# Side-chain edits to a minibinder against nitrogen regulatory protein P-II

The target was P-II, a signalling protein that regulates nitrogen metabolism, here from a bacterium of the Terrabacteria group. Its site consisted of an exposed β-strand and the neighbouring helices and loops.

Target sequence: MKLMVFILNKVEVLEDLLREFNTAGIHGATILTSTGMARALHGNDEESPLFGSLRALLDPGREENRTLLLVLRDEQVHAAVSVIQGVVGDLNKPDTGIVFTLPIDLVEGVRK

Starting 70-residue binder: SAEMTIENFFNVAEEDVDAAIAQSKAIAAVLFAELGFDDPDDETVFSVTREYLPDGRVFLHVRQRRVRRN

In silico complex, binder last:
Amino acid sequence: MKLMVFILNKVEVLEDLLREFNTAGIHGATILTSTGMARALHGNDEESPLFGSLRALLDPGREENRTLLLVLRDEQVHAAVSVIQGVVGDLNKPDTGIVFTLPIDLVEGVRK
Amino acid sequence: SAEMTIENFFNVAEEDVDAAIAQSKAIAAVLFAELGFDDPDDETVFSVTREYLPDGRVFLHVRQRRVRRN
Repeated sequence: MKLMVFILNKVEVLEDLLREFNTAGIHGATILTSTGMARALHGNDEESPLFGSLRALLDPGREENRTLLLVLRDEQVHAAVSVIQGVVGDLNKPDTGIVFTLPIDLVEGVRK
Repeated sequence: SAEMTIENFFNVAEEDVDAAIAQSKAIAAVLFAELGFDDPDDETVFSVTREYLPDGRVFLHVRQRRVRRN
């Protein structure tokens, strides 16, 4: 299993993205939305490497973004990236967002 | 004030809705703790929306919003 993290800057395409994920067989997503995060992130020097990077990517100075968290089977990762690129375009462009995956050591409570 | 909203979207069989709601609560609890929204005095707003799909499945939206006060 992989955890995919996608920081979406163009929030207006979120509904299209979720619809296309479902069409591709990706049926679960967690979305983070925050306001005033900078005041809520007390002690950034104590952050874990994973969530420390997530907190930095949640920029409180930008008007809107969304952080999508997807728990994927290994064979779904390429399909998820393809959906993202189809909806938002070239991920290397500055106004699209950032996507990466991490291996998950243990997953409980996910029904296949 | 600061606030964090965590939304979980699922497409599941109707029989799995309760399990998906429980999973979304577990996911949100971990994320709130890691992101500094773990004060027991923080207000939490919880809502669930169901849309029944033509194939008999449920598109489920679980929303949890926590507001840090003062």

All structures and binding changes described here were computed, and none was measured experimentally.

The binder's first strand paired with the target through backbone hydrogen bonds, running from binder E3 with target T35 to binder N11 with target H27. The binder's helix lay against target T30 and L69. Each step edited the best design so far and was compared with it.

## The paired strand and its neighbours

Step 1 made M4L + F9Y. Binder M4 had rested on target S34 and M37, and F9 on target L18 and I31. Predicted binding hardly changed, and the starting design was retained. Leucine made only faint contact, while tyrosine preserved the ring's packing, suggesting that its hydroxyl added little.

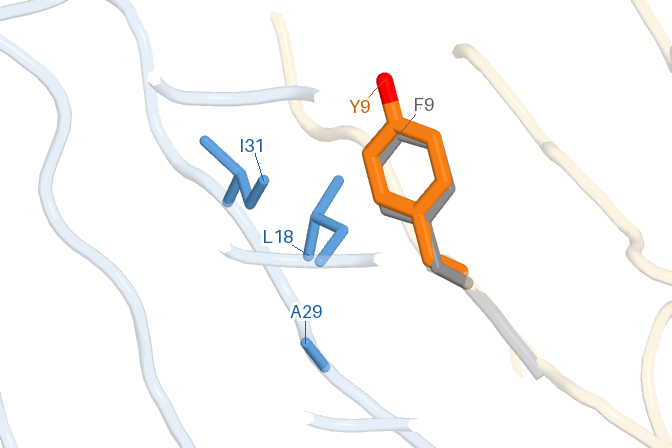
F9Y beside target L18, A29 and I31, with the old side chain gray, the new one orange and target residues blue. Throughout, dashed lines are the polar contacts of just the one model drawn; some don't hold up in repeat predictions, and the text doesn't count them.

Step 2 combined F9Y + E34Q, the latter at a helix position with no stable target contact. The prediction was again essentially level, so neither edit was kept. Tyrosine packed as before, and binder Q34 merely grazed target S48.

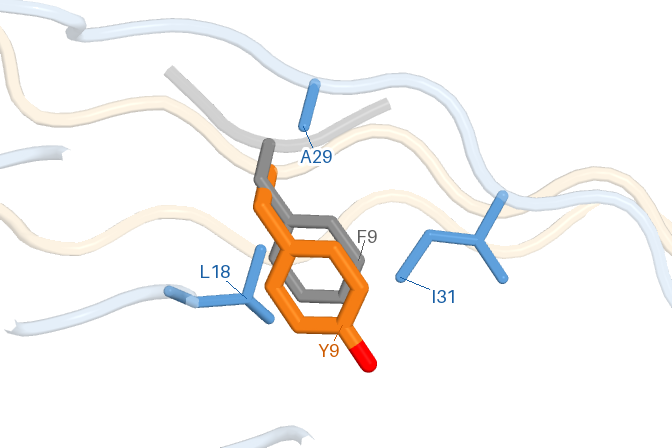
F9Y with target L18, A29 and I31.

Step 3, M4V + E7D, shortened the methionine near target S34 and M37 and a glutamate whose backbone bonded to target I31. It was predicted to leave binding about the same and was not adopted. D7 kept the backbone bond and V4 only brushed the target, so the methionine's packing appeared dispensable.

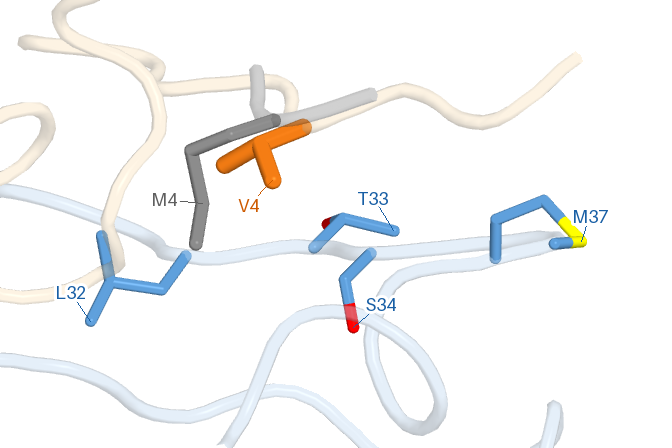
M4V with target L32, T33, S34 and M37.

Step 4 made E7F + Q23S, changing the strand partner of target I31 and a helix residue lightly touching target G109 and V110. The pair was predicted to weaken binding and was discarded. The binder could not be placed reliably, which left the cause unclear.

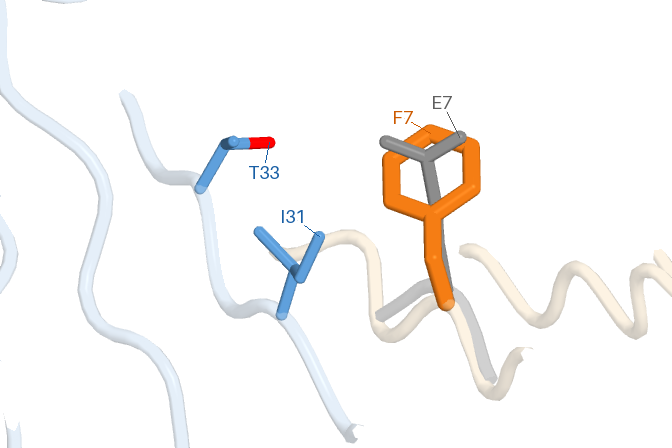
E7F with target I31 and T33.

Step 5 introduced N8D + E15N. Binder N8 had hydrogen-bonded to and packed against target T30, whereas binder E15 had no lasting contact. Predicted binding weakened, and the edits were dropped. The pose was uncertain, although a charge against T30 might have been less suitable than a neutral amide.

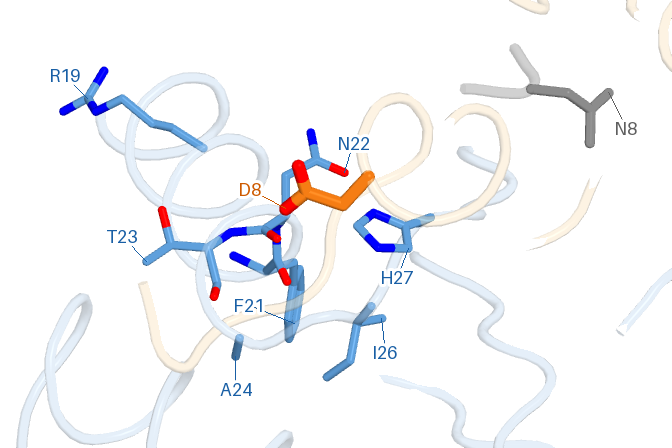
N8D, laid onto the earlier design's pose, with target residues including R19, N22 and H27.

Step 6, M4F + F9M, swapped the side chains lying on target S34 and M37 and on target L18 and I31. The swap was predicted to weaken binding and was set aside. With no dependable binding geometry, the effects of adding one ring and removing another could not be separated.

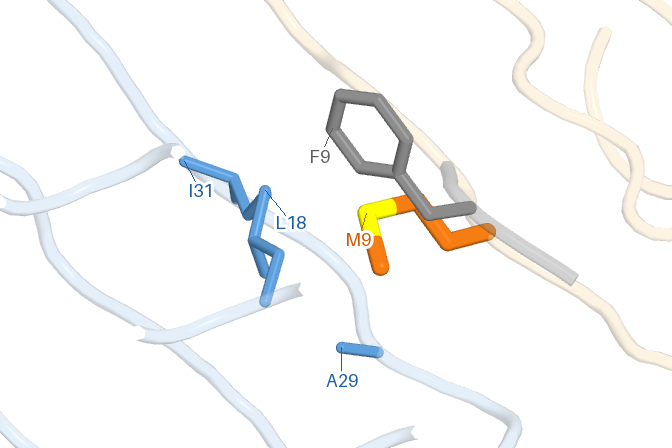
F9M with target L18, A29 and I31.

Step 7 made A2H + Q23M. Binder A2 had skimmed target T35, G36 and A40, and Q23 had skimmed target G109 and V110. The variant was rejected for weaker predicted binding. Its placement was doubtful, so crowding by histidine and loss of the glutamine amide remained only possibilities.

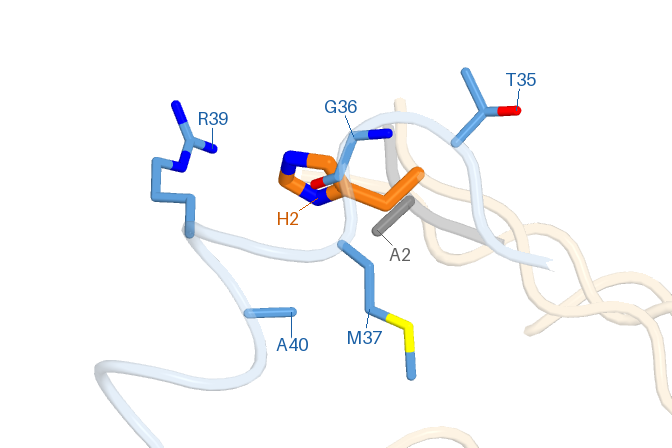
A2H with target T35, G36, M37, R39 and A40.

Step 8, T5A + E7A, trimmed the residues backbone-bonded to target T33 and I31. This was predicted to weaken binding and was not kept. No well-defined complex emerged. Alanine can make the same backbone bonds but favours strands less than threonine does, which may have loosened the pairing.

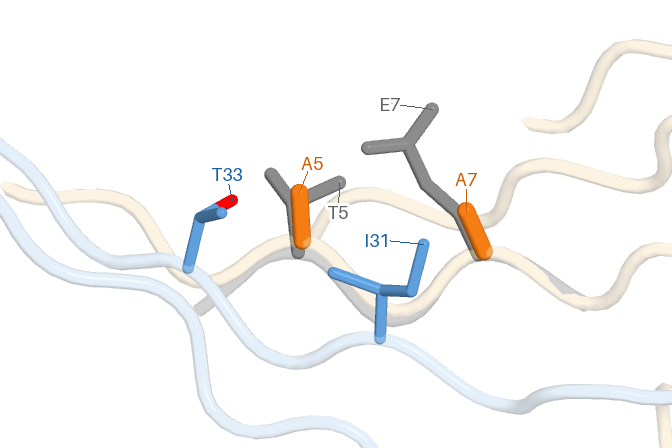
T5A and E7A with target I31 and T33.

Step 9 made E3K + F59L. Binder E3 had paired with and packed on target T35, and F59, in the third strand, had just reached target N22. Binding was predicted to weaken, leaving the starting design in place. The docking was too uncertain to implicate either the charge reversal or the lost ring.

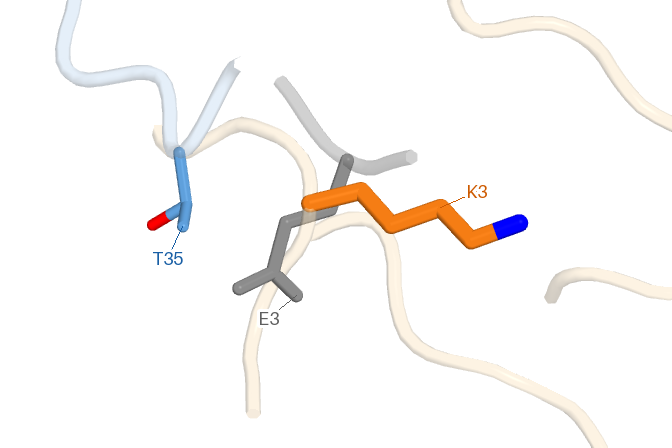
E3K with target T35.

## The face of the target helix

Step 10, F9R + F59W, replaced the ring on target L18 and I31 and the ring near target N22. The pair was predicted to strengthen binding and became the best design so far. R9 kept the packing and backbone bond while adding a salt bridge to target E15, and W59 settled against target N22. Arginine plausibly suited a greasy patch bordered by an acid, though neither edit was tested alone.

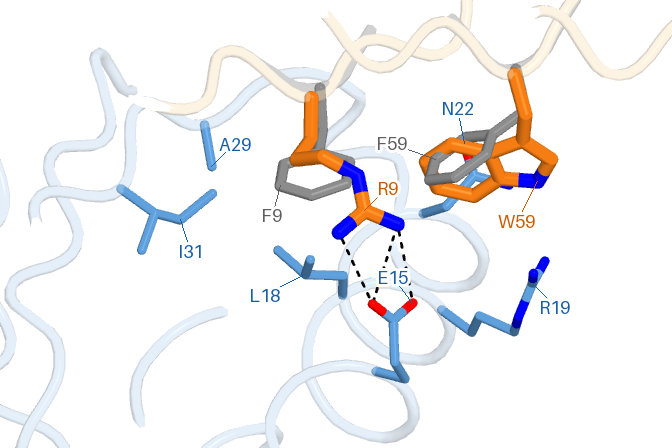
F9R and F59W with target E15, L18, R19, N22, A29 and I31.

Step 11 made M4F + R9Y. Binder M4 now lay on target L32 and S34, and R9 bridged to target E15. Predicted binding fell sharply, and both edits were discarded. F4 packed more widely, reaching target L58, but Y9 lost the salt bridge. That loss was a likely cause, although phenylalanine at position 4 had also accompanied the decline in step 6.

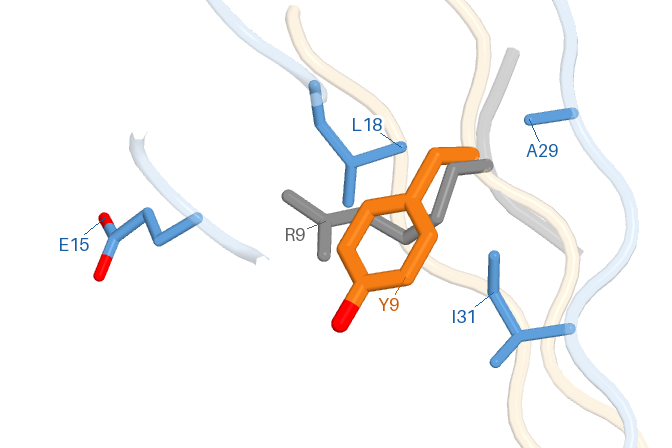
R9Y with target E15, L18, A29 and I31.

## The sheet surface and flanking loops

Step 12 introduced F10E + L31F. Binder F10 had covered target G28, and binder L31 had packed on target L32. The combination was predicted to strengthen binding and was carried forward. E10 formed a salt bridge with target R111, and F31 spanned target L32, L54 and L69. Binder Q23 also gained a hydrogen bond to R111, although R9 now sat near the like-charged target R19. Charge pairing and fuller hydrophobic cover could both have contributed.

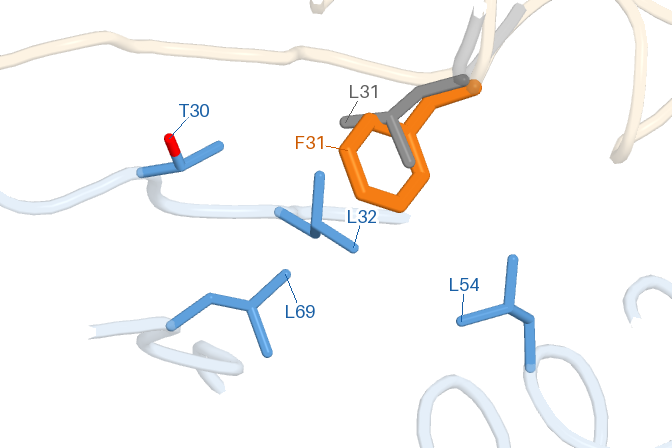
L31F with target T30, L32, L54 and L69.

Step 13 made M4L + N11D. Binder M4 had touched target S34, while N11 had hydrogen-bonded to target N22 and paired with target H27. Stronger binding was predicted, making this the best design so far. D11 kept both bonds, L4 made scant contact, and binder W59 gained a hydrogen bond to target E15. Since M4L had been part of a neutral pair in step 1, aspartate was the likelier contributor, though the contacts did not establish this.

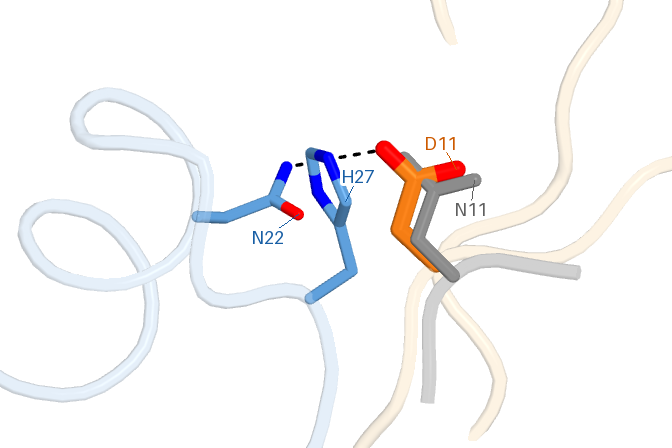
N11D with target N22 and H27.

## The two ends of the paired strand

Step 14, E3S + R68A, changed the backbone partner of target T35 and a third-strand arginine that had grazed target A40. It was predicted to weaken binding and was not adopted. S3 added a hydrogen bond to T35 and A68 had no stable contact, which did not readily explain the decline.

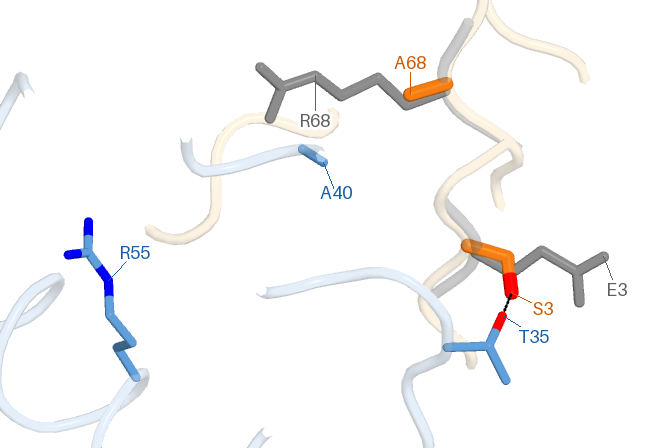
E3S and R68A with target T35, A40 and R55.

Step 15 made L4K + N70Q. Binder L4 had lightly touched target T33 and S34, and N70 had no persistent contact. The pair was predicted to weaken binding greatly and was rejected. K4 packed on S34 while Q70 remained uninvolved, so an unpaired charge near the target's hydrophobic residues was the more plausible cause.

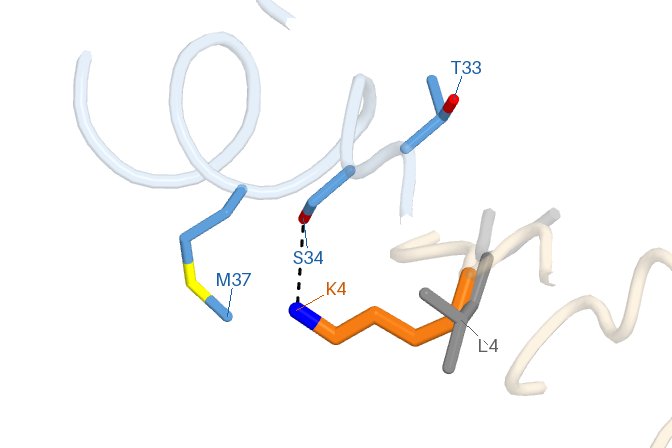
L4K with target T33, S34 and M37.

Step 16 combined E10D + A20W. Binder E10 had formed a salt bridge with target R111, which A20 had only brushed. A large loss of binding was predicted, and the edits were dropped. D10 kept the bridge and added hydrogen bonds to target N22, H27 and G28, while W20 found no stable contact. However, binder D11 lost its backbone bond to H27, and binder Q23 lost its bond to R111. The shorter acid or the bulky ring may have distorted this end of the interface.

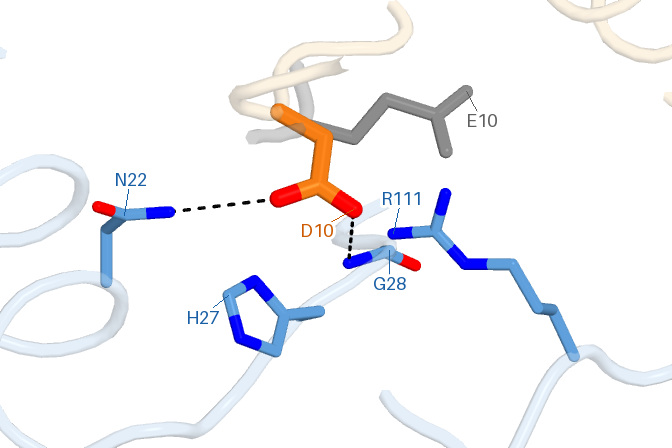
E10D with target N22, H27, G28 and R111.

## What the predictions favoured

The best design came from step 13 and carried M4L + F9R + F10E + N11D + L31F + F59W. It was predicted to bind far more strongly than the starting design, with a confidently modelled interface.

Final sequence: SAELTIENREDVAEEDVDAAIAQSKAIAAVFFAELGFDDPDDETVFSVTREYLPDGRVWLHVRQRRVRRN

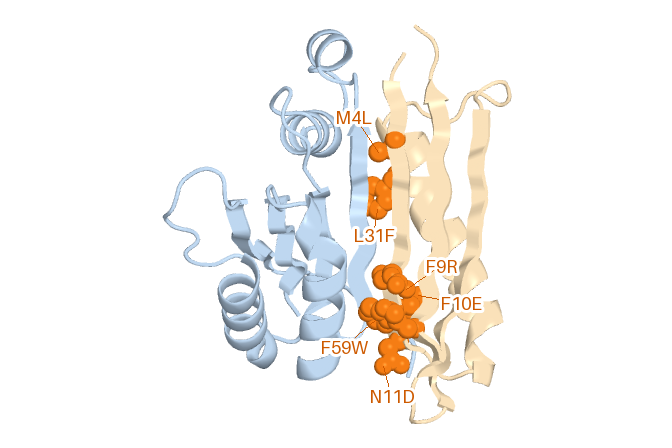
The final complex, with the target pale blue, the binder pale orange and side chains that differ from the start as orange spheres.

The predictions favoured unbroken pairing of binder positions 3, 5, 7, 9 and 11 with the target strand from T35 to H27. Against the target helix, they favoured arginine at 9 to cover L18 and reach E15, tryptophan at 59 over L18, R19 and N22, and aspartate at 11 to bond with N22. Target R111 was best met by glutamate at 10 and glutamine at 23, and target T30 by asparagine at 8. Phenylalanine at 31 suited the hydrophobic patch of target L32, L54 and L69, with binder L35 and F37 covering target F51 and M37.

Position 4 tolerated methionine, leucine or valine. Changes to avoid, each seen only alongside another edit, included lysine or phenylalanine at 4, alanines at 5 and 7, loss of the arginine at 9, and a shorter acid at 10 with a bulky residue at 20. Extra contacts did not improve predicted binding when a salt bridge or backbone bond was lost along the way.